Researcher: An acidic surface broken by exposed hydrophobic side chains asks an antibody to cover the greasy parts without stranding charges away from water. That is the problem on this bacterial acyl carrier protein.

Target: MFEKIRAIIADKLSVNEDEITMETAFIDDLNADSLDIVELIMALEDELDMEIADEDAEKFVTVGDVVEYIKEHKGE

Starting antibody Fv: VH: QVQLVQSGAEVKKPGASVKVSCKASGYTFTSYLLHWVRQAPGQGLEWMGYIYPGSGITKYNEKFRGKATMTSDTSASTAYMELSSLRSDDTAVYYCARLPFFGGSRGYWGQGTTVTVSS VL: DIVMTQSPSTLSASVGDRVTITCKASQDVSRFLAWYQQKPGKAPKLLISDASTLQSGVPSRFSGSGSGTEFTLTISSLQPDDFATYFCQQYLRYPQTFGQGTKLEIK

Modelled complex:
């Protein structure tokens, strides 16, 4: 799961996949802005065939936050 | 319901420091950014920075780097901001807040803490 | 830093008037724009997010429009409770920045 999510993040934010860890912060470490985060969320929804509520997206500060959210909501 | 309750007003002399607290309730404290915003008398709002209590990640407006230090105590659901080497132009109301974020914007503000710096 | 410039700085109006406040960004902020109301001695209150999304409990006489670099807040029929200072805020990019404010006064 982490590896799949990491690949999506690397592609959408145009960053090196090897630099991404569970502790990687979207804003501080990857210089993402709000538009980047919107586009990443849309890519995650499409690639993982799920819906992410807007209120829940506010919690996505680190890559680990995304991984744990997806695990909880996909039952994995 | 979300509440942010801040510590009371402070009067300080130049050169002193002050620590403002912000106690959160009604939501999972560790899951959301908590921002600090200041408002000098008769002036607009100025973003100072945020803390992510879940991991302790902080981001500062460069204007306040070295002036402000943001911390949190997750067991008490409380954020802190310490201002050092106070000057008279640090006189302001200081707010903690959950600010708008993409798509799911919610605006929750503390009541503000007035810090007055005078000789 | 993205500079947010509001106009006018002060606006005098009467109850029942339609008023418009403008916020200009120094660079494209897409739809990531909020409007706040602030009364003396009180914290700011979020009225509108994402340029046009009205917050729960905010009267429908408030509306927002715009995208990119120019945004407006409109009050369709001014009420006594609406005399306050209004701020815009961009949240596309850090540091987040606020407009200098527009004081709406009774004529």
């Amino acid at each position: 799961m982490f590896e799949k999510i990491r690949a999506i993040i690397a592609d959408k934010l145009s960053v090196n996949e090897d630099e991404i860890t569970m502790e990687t912060a979207f804003i501080d470490d990857l210089n993402a802005d709000s538009l980047d985060i919107v586009e990443l969320i849309m890519a995650l929804e499409d690639e993982l065939d799920m819906e992410i509520a807007d209120e829940d997206a506010e919690k996505f500060v680190t890559v680990g936050d995304v991984v744990e959210y997806i695990k909880e909501h996909k039952g994995e | 319901q979300v509440q942010l309750v801040q510590s009371g007003a402070e009067v300080k002399k130049p050169g002193a420091s002050v620590k403002v607290s912000c106690k959160a309730s009604g939501y999972t404290f560790t899951s959301y950014l908590l921002h600090w915003v200041r408002q000098a008398p008769g002036q607009g709002l100025e973003w100072m920075g945020y803390i992510y209590p879940g991991s302790g990640i902080t981001k500062y407006n460069e204007k306040f780097r070295g002036k402000a230090t943001m911390t949190s105590d997750t067991s008490a659901s409380t954020a802190y901001m310490e201002l050092s080497s106070l000057r008279s132009d640090d006189t302001a109301v200081y707010y903690c807040a959950r600010l708008p974020f993409f798509g799911g914007s919610r605006g929750y503000w503390g009541q503000g803490t007035t810090v007055t710096v005078s000789s | 830093d993205i500079v947010m410039t509001q106009s006018p700085s002060t606006l005098s109006a009467s109850v029942g008037d339609r008023v418009t406040i403008t916020c200009k960004a120094s660079q494209d902020v897409s739809r990531f724009l909020a409007w706040y109301q602030q009364k003396p001695g009180k914290a700011p209150k979020l009225l509108i997010s994402d340029a046009s999304t009205l917050q729960s409990g905010v009267p429908s006489r408030f509306s927002g429009s715009g995208s990119g670099t120019e945004f407006t807040l409109t009050i369709s029929s001014l009420q006594p409770d609406d005399f306050a200072t209004y701020f815009c805020q961009q949240y596309l990019r850090y540091p987040q920045t606020f407009g200098q404010g527009t004081k709406l006064e009774i004529k």

How do they meet?

Modeller: All structures and outcomes here are computed predictions, not measurements. Numbering is sequential along each chain, and antibody residues are marked heavy or light. Heavy F101 and F102 in CDR-H3 together cover target I37, V38, I41 and A57, while light F32 rests on target S34, L35 and V38. Around them, heavy K59, heavy R98 and light R93 pair with target D28, E58 and D33, respectively.

Researcher: That design is our first incumbent. If it acquires heavy G54K and light S30H, which way does binding move?

Modeller: Upward, the prediction says, and this variant becomes the incumbent. Neither original residue has a steady contact. Heavy K54 in CDR-H2 now forms salt bridges with target D65 and E68, and light H30 in CDR-L1 leans on target L35. A lysine suits neighbouring acids, but the substitutions arrive together, so either could supply the gain.

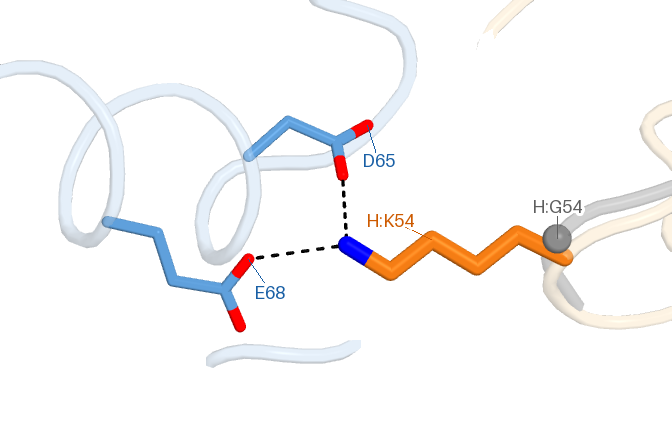
Heavy G54K beside target D65 and E68, with the old residue gray, the new one orange and target residues blue. In every panel, a dashed line is a polar contact in that particular model; some don't hold up in repeat predictions, and the text doesn't count them.

Researcher: Estimate whether heavy L99H with light Y94W improves, impairs or maintains binding.

Modeller: It likely impairs binding severely, so the incumbent stays. Heavy L99 only grazes target E58, and light Y94 in CDR-L3 lies against target I27. The variant has no reliable pose, so its contacts cannot explain the loss.

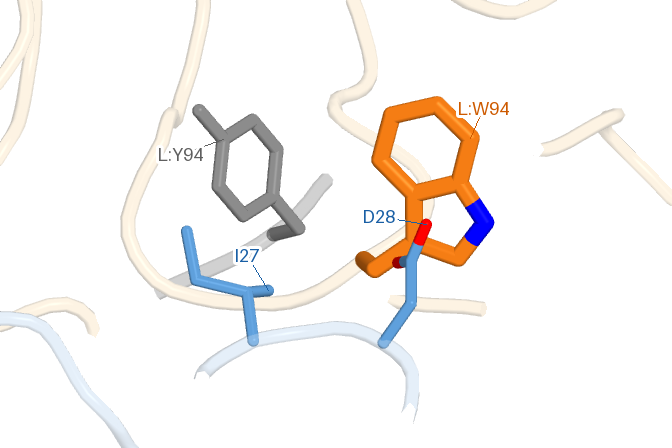
Light Y94W with target I27 and D28.

Researcher: Would heavy F102P with heavy G103F loosen the grip?

Modeller: No, the predicted grip tightens, and both are kept. Heavy F102 covers target I37, V38, I41 and A57, while heavy G103 hardly reaches target D54. Afterwards, the proline sits on target S34 and V38, and the new phenylalanine covers target V38, I41, D54 and A57. The ring effectively moves one position along, and proline may stiffen the loop behind it.

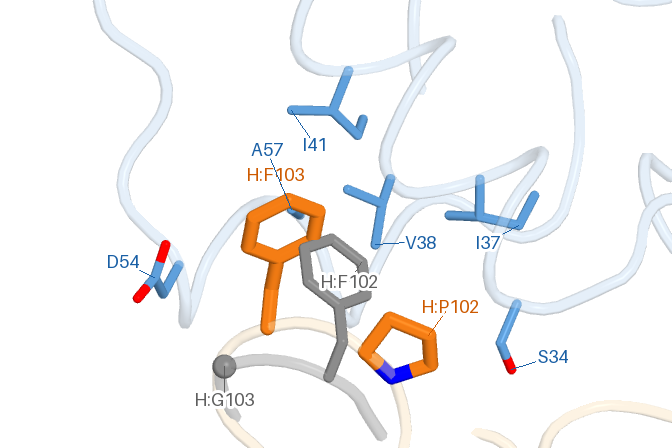
Heavy F102P and G103F with target S34, I37, V38, I41, D54 and A57.

Researcher: What is the net effect of heavy L33N, heavy F101S and light Y94F?

Modeller: A large predicted loss, so none is kept. Heavy L33 in CDR-H1 rests on target V61, which asparagine scarcely reaches. Serine gives up heavy F101's contacts with target I37 and E58, while light F94 still meets target I27. Trading hydrophobic side chains for small polar ones plausibly costs packing, though their shares are unknown.

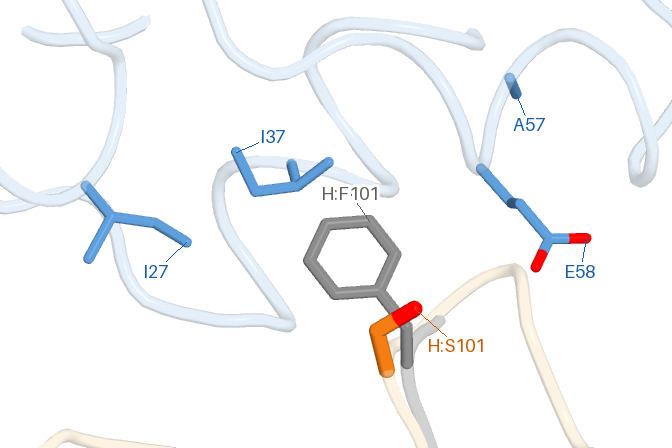
Heavy F101S with target I27, I37, A57 and E58.

Researcher: Is heavy P102Y with light Y94F favourable or unfavourable?

Modeller: Neither; it looks neutral in the prediction, and the incumbent stands. Compared with proline, the tyrosine keeps target S34, exchanges target V38 for I37 and hydrogen-bonds to the backbone of target F60. Light F94 stays on target I27. An added hydrogen bond need not bring a net gain.

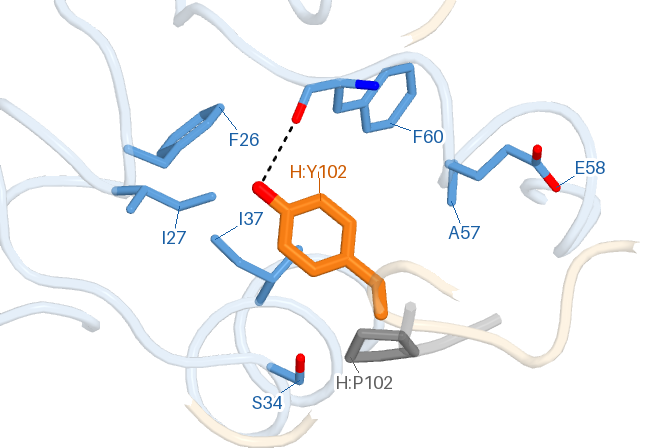
Heavy P102Y with nearby target residues including S34, I37 and F60.

Researcher: Where would heavy Y32W, heavy I57H and light F32V send binding?

Modeller: Sharply downward, most likely, so they are dropped. Tryptophan keeps the tyrosine's contacts with target E58 and K59, and heavy position 57 remains marginal. Light V32 holds target L35 but loses S34 and V38, and heavy F103 leaves target I41 and D54. Thinner coverage of the hydrophobic patch may be responsible.

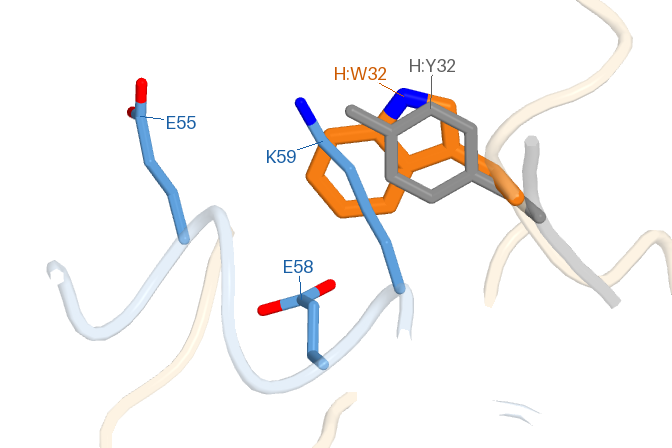
Heavy Y32W with target E55, E58 and K59.

Researcher: What is your estimate for heavy Y32R with heavy F103W?

Modeller: It likely impairs binding, and the incumbent remains. Arginine retains the tyrosine's packing and adds a salt bridge to target E58, but brings its positive charge near target K59. Tryptophan gains target M42 and loses A57, while heavy F101 comes off target I37. Repulsion, ring bulk or both could outweigh the new bridge.

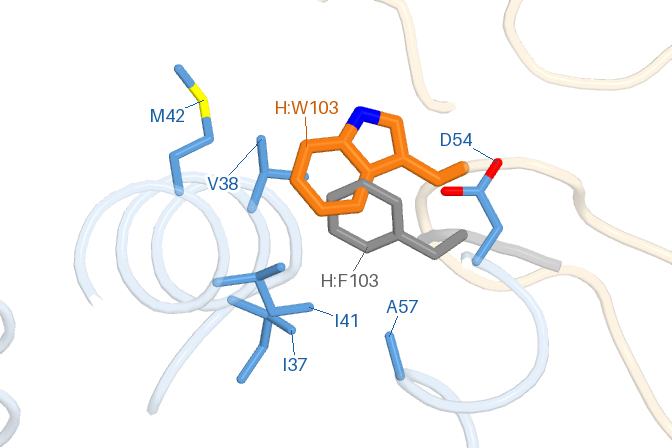
Heavy F103W with target I37, V38, I41, M42, D54 and A57.

Researcher: Would a variant with heavy Y32M and light Y94R lose grip?

Modeller: Yes, its grip is expected to loosen greatly, so it is set aside. The step removes aromatic rings from target E58 and K59 and from target I27. No trustworthy pose emerges, leaving the new contacts and the cause unknown.

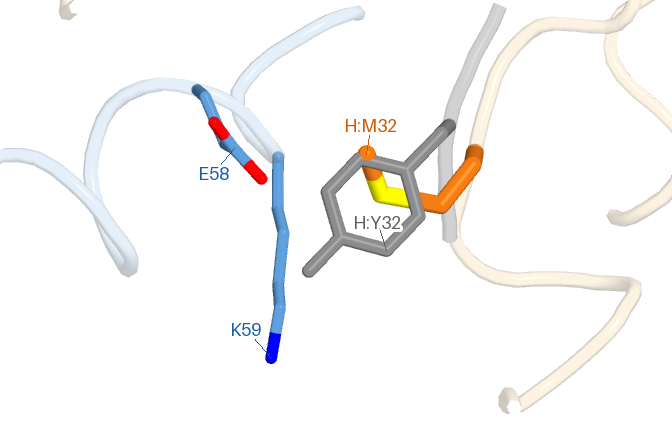
Heavy Y32M with target E58 and K59.

Researcher: On balance, what do heavy Y52K and light F32N do?

Modeller: They give a large net loss in predicted binding and are discarded. Heavy Y52 lies on target V61 and hydrogen-bonds to target D65; light F32 covers target S34, L35 and V38. Losing both broad rings may matter, but the variant's placement is too uncertain to tell.

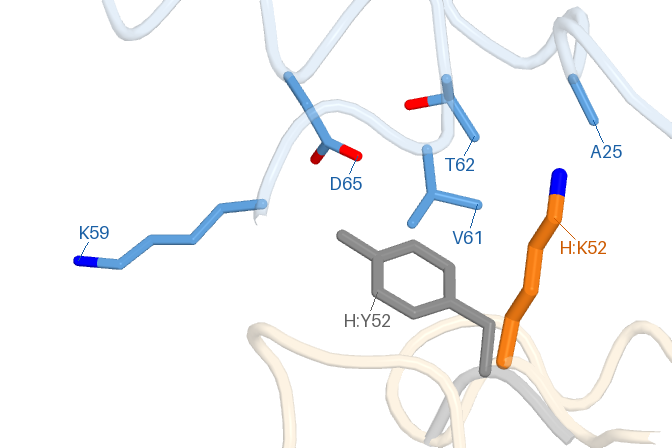
Heavy Y52K, laid onto the earlier design's pose, with target A25, K59, V61, T62 and D65.

Researcher: State whether heavy S55T, heavy T58I and light Y94F are favourable together.

Modeller: Favourable, by prediction, and this becomes the incumbent. Their own contacts hardly explain it: before and after, heavy position 55 has no steady partner, heavy 58 skims target D28, and light 94 rests on target I27. Elsewhere, heavy Y50 gains a hydrogen bond to target D28, light L92 gains a backbone one to target S34, and heavy F101 trades target E58 for I27. The benefit may come indirectly, from how the loops settle.

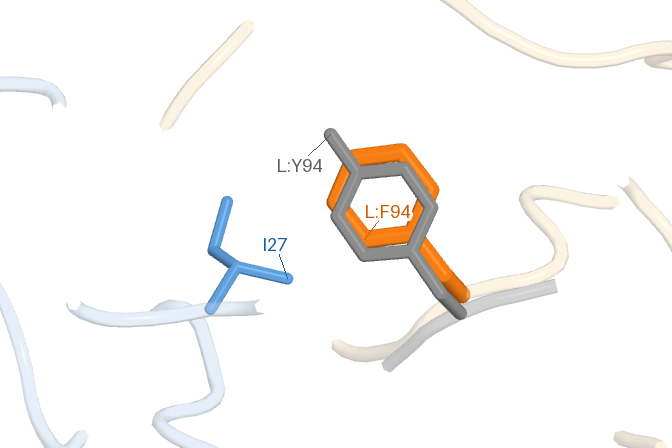
Light Y94F with target I27.

Researcher: Suppose the incumbent acquires heavy I57Y and heavy F101L. Which way does binding go?

Modeller: Far downward, most likely, so neither is kept. Where isoleucine makes only glancing contact, tyrosine presses on target A25 and D28 and hydrogen-bonds to target D29. Leucine, however, loses the phenylalanine's hold on target I27 and I37 and merely brushes target E58. This suggests that hydrophobicity without the ring's reach is insufficient there.

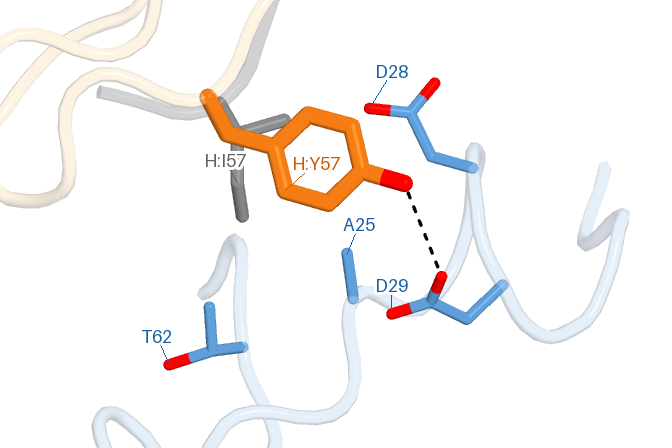
Heavy I57Y with target A25, D28, D29 and T62.

Researcher: Does heavy F101V with heavy F103H improve, impair or maintain binding?

Modeller: It likely impairs binding badly, and the incumbent holds. The two phenylalanines span target I27, I37, V38, I41, D54 and A57, whereas neither replacement finds a steady contact. The pose shifts, and heavy Y50 and heavy K59 lose their bonds to target D28. The rings may therefore anchor the antibody's orientation.

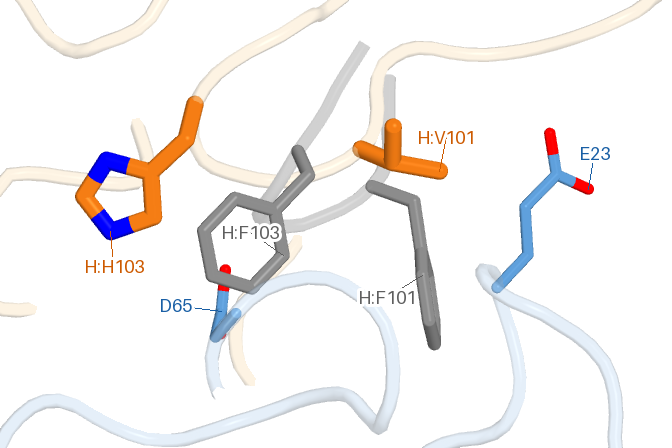
Heavy F103H and F101V, with the old binder laid onto the new pose and target D65 and E23 drawn.

Researcher: Would heavy R106Y with light H30T cost any grip?

Modeller: No, the modelled grip stays about the same, so the incumbent is unchanged. Tyrosine settles on target E58, which the arginine only skims, while threonine largely withdraws from the histidine's partner, target L35. Target E58 gains a hydrogen bond from heavy Y32 but loses its bridge to heavy R98, and heavy F101 and F103 leave target I37. Gains and losses may cancel.

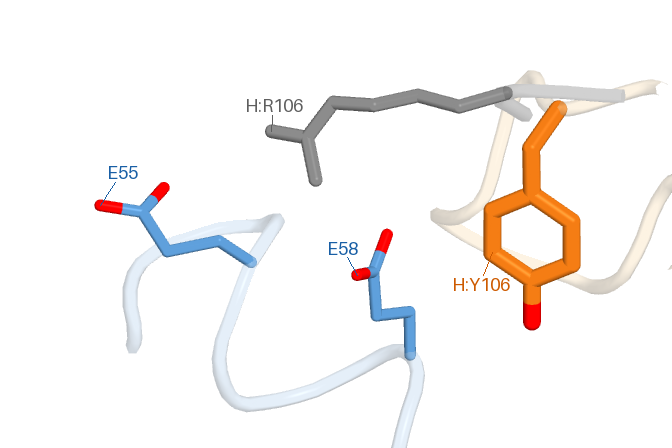
Heavy R106Y with target E55 and E58.

Researcher: What net effect follows from heavy F103W with heavy G104R?

Modeller: A large computed loss, so both are dropped. Tryptophan keeps most of the phenylalanine's contacts but loses target I37. Arginine lies against target D54, whereas glycine just grazes target E58. These modest changes explain little, though two bulkier neighbours might strain the loop.

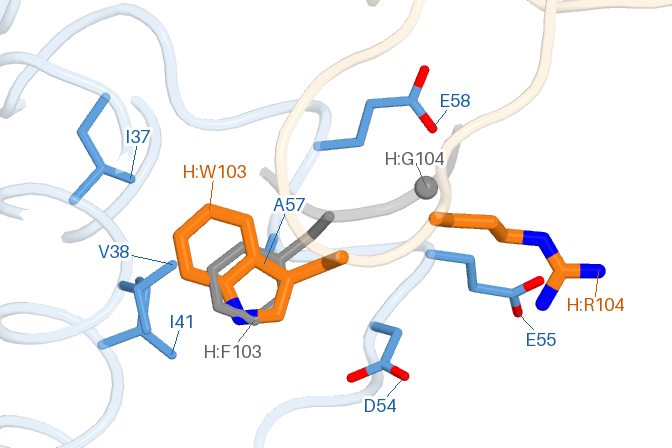
Heavy F103W and G104R with target residues including I37, I41, D54 and E58.

Researcher: Is heavy F103I with heavy G104T favourable or unfavourable?

Modeller: Neither; predicted binding is about level, and the incumbent stays. Isoleucine keeps target V38 and D54 but gives up I37, I41 and A57. Threonine, like glycine, hardly meets target E58. Heavy position 103 apparently need not be aromatic, at least beside this threonine.

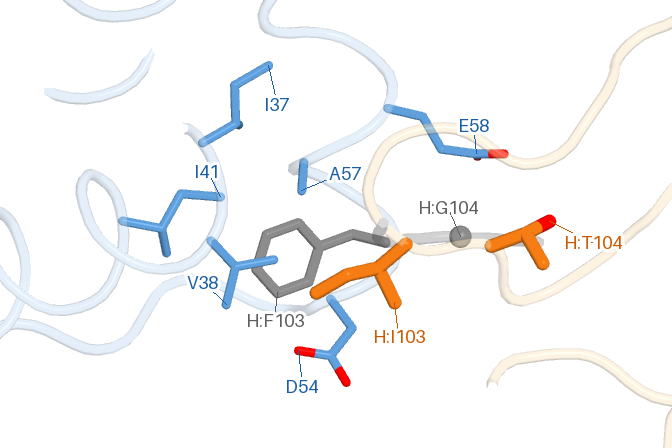
Heavy F103I and G104T with target I37, V38, I41, D54, A57 and E58.

Researcher: In which direction would heavy F103L with light H30Y move binding?

Modeller: Probably nowhere; the prediction stays flat, and neither is adopted. Leucine retains target V38, I41 and D54 while losing I37 and A57, and tyrosine takes over the histidine's contact with target L35. A smaller hydrophobic side chain seems to cover enough of the patch.

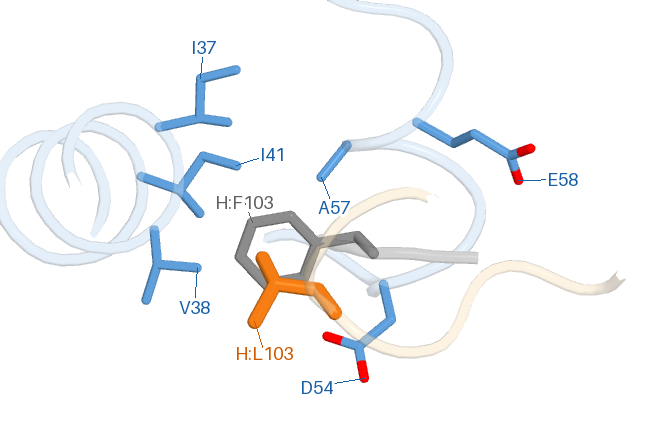
Heavy F103L with target I37, V38, I41, D54, A57 and E58.

Researcher: Which design is best overall?

Modeller: The incumbent carrying heavy G54K, S55T, T58I, F102P and G103F, with light S30H and Y94F. Its predicted binding is far better than the start's, and its interface is confidently modelled.

Final design: VH: QVQLVQSGAEVKKPGASVKVSCKASGYTFTSYLLHWVRQAPGQGLEWMGYIYPKTGIIKYNEKFRGKATMTSDTSASTAYMELSSLRSDDTAVYYCARLPFPFGSRGYWGQGTTVTVSS VL: DIVMTQSPSTLSASVGDRVTITCKASQDVHRFLAWYQQKPGKAPKLLISDASTLQSGVPSRFSGSGSGTEFTLTISSLQPDDFATYFCQQYLRFPQTFGQGTKLEIK

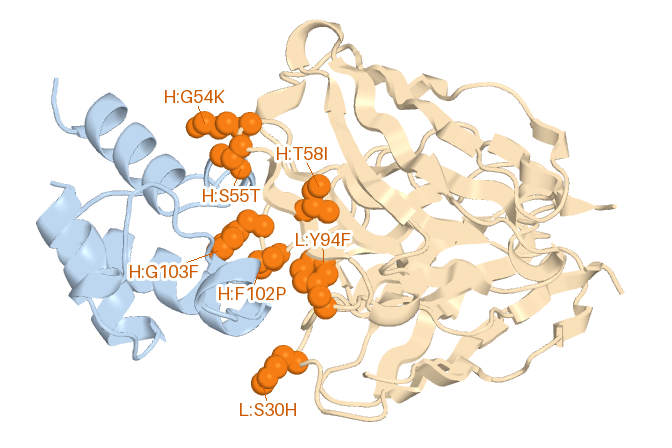
The final complex, with the target pale blue, the binder pale orange and side chains that differ from the start as orange spheres.

Researcher: What does this target want from a binder?

Modeller: The predictions favour a hydrophobic centre ringed by partners for the acids, though every step combines substitutions, so individual roles are inferred. Centrally, they favour phenylalanine at heavy 101 against target I27 and I37, and at light 32 against target L35 and V38. Heavy 103 accepts phenylalanine, leucine or isoleucine over target V38, beside proline or tyrosine at heavy 102. Heavy L33 and Y52 cover target V61, heavy Y32 lies along target E58 and K59, and light F94 meets target I27. Light 30 appears tolerant.

At the rim, the favoured design pairs heavy K54 with target D65 and E68, heavy Y50 and K59 with target D28, heavy R98 with target E58, and light R93 with target D33. The predictions argue against shrinking heavy 101 or light 32, putting tryptophan or histidine at heavy 103, and exchanging interface aromatics for positive charges simply because the target is acidic.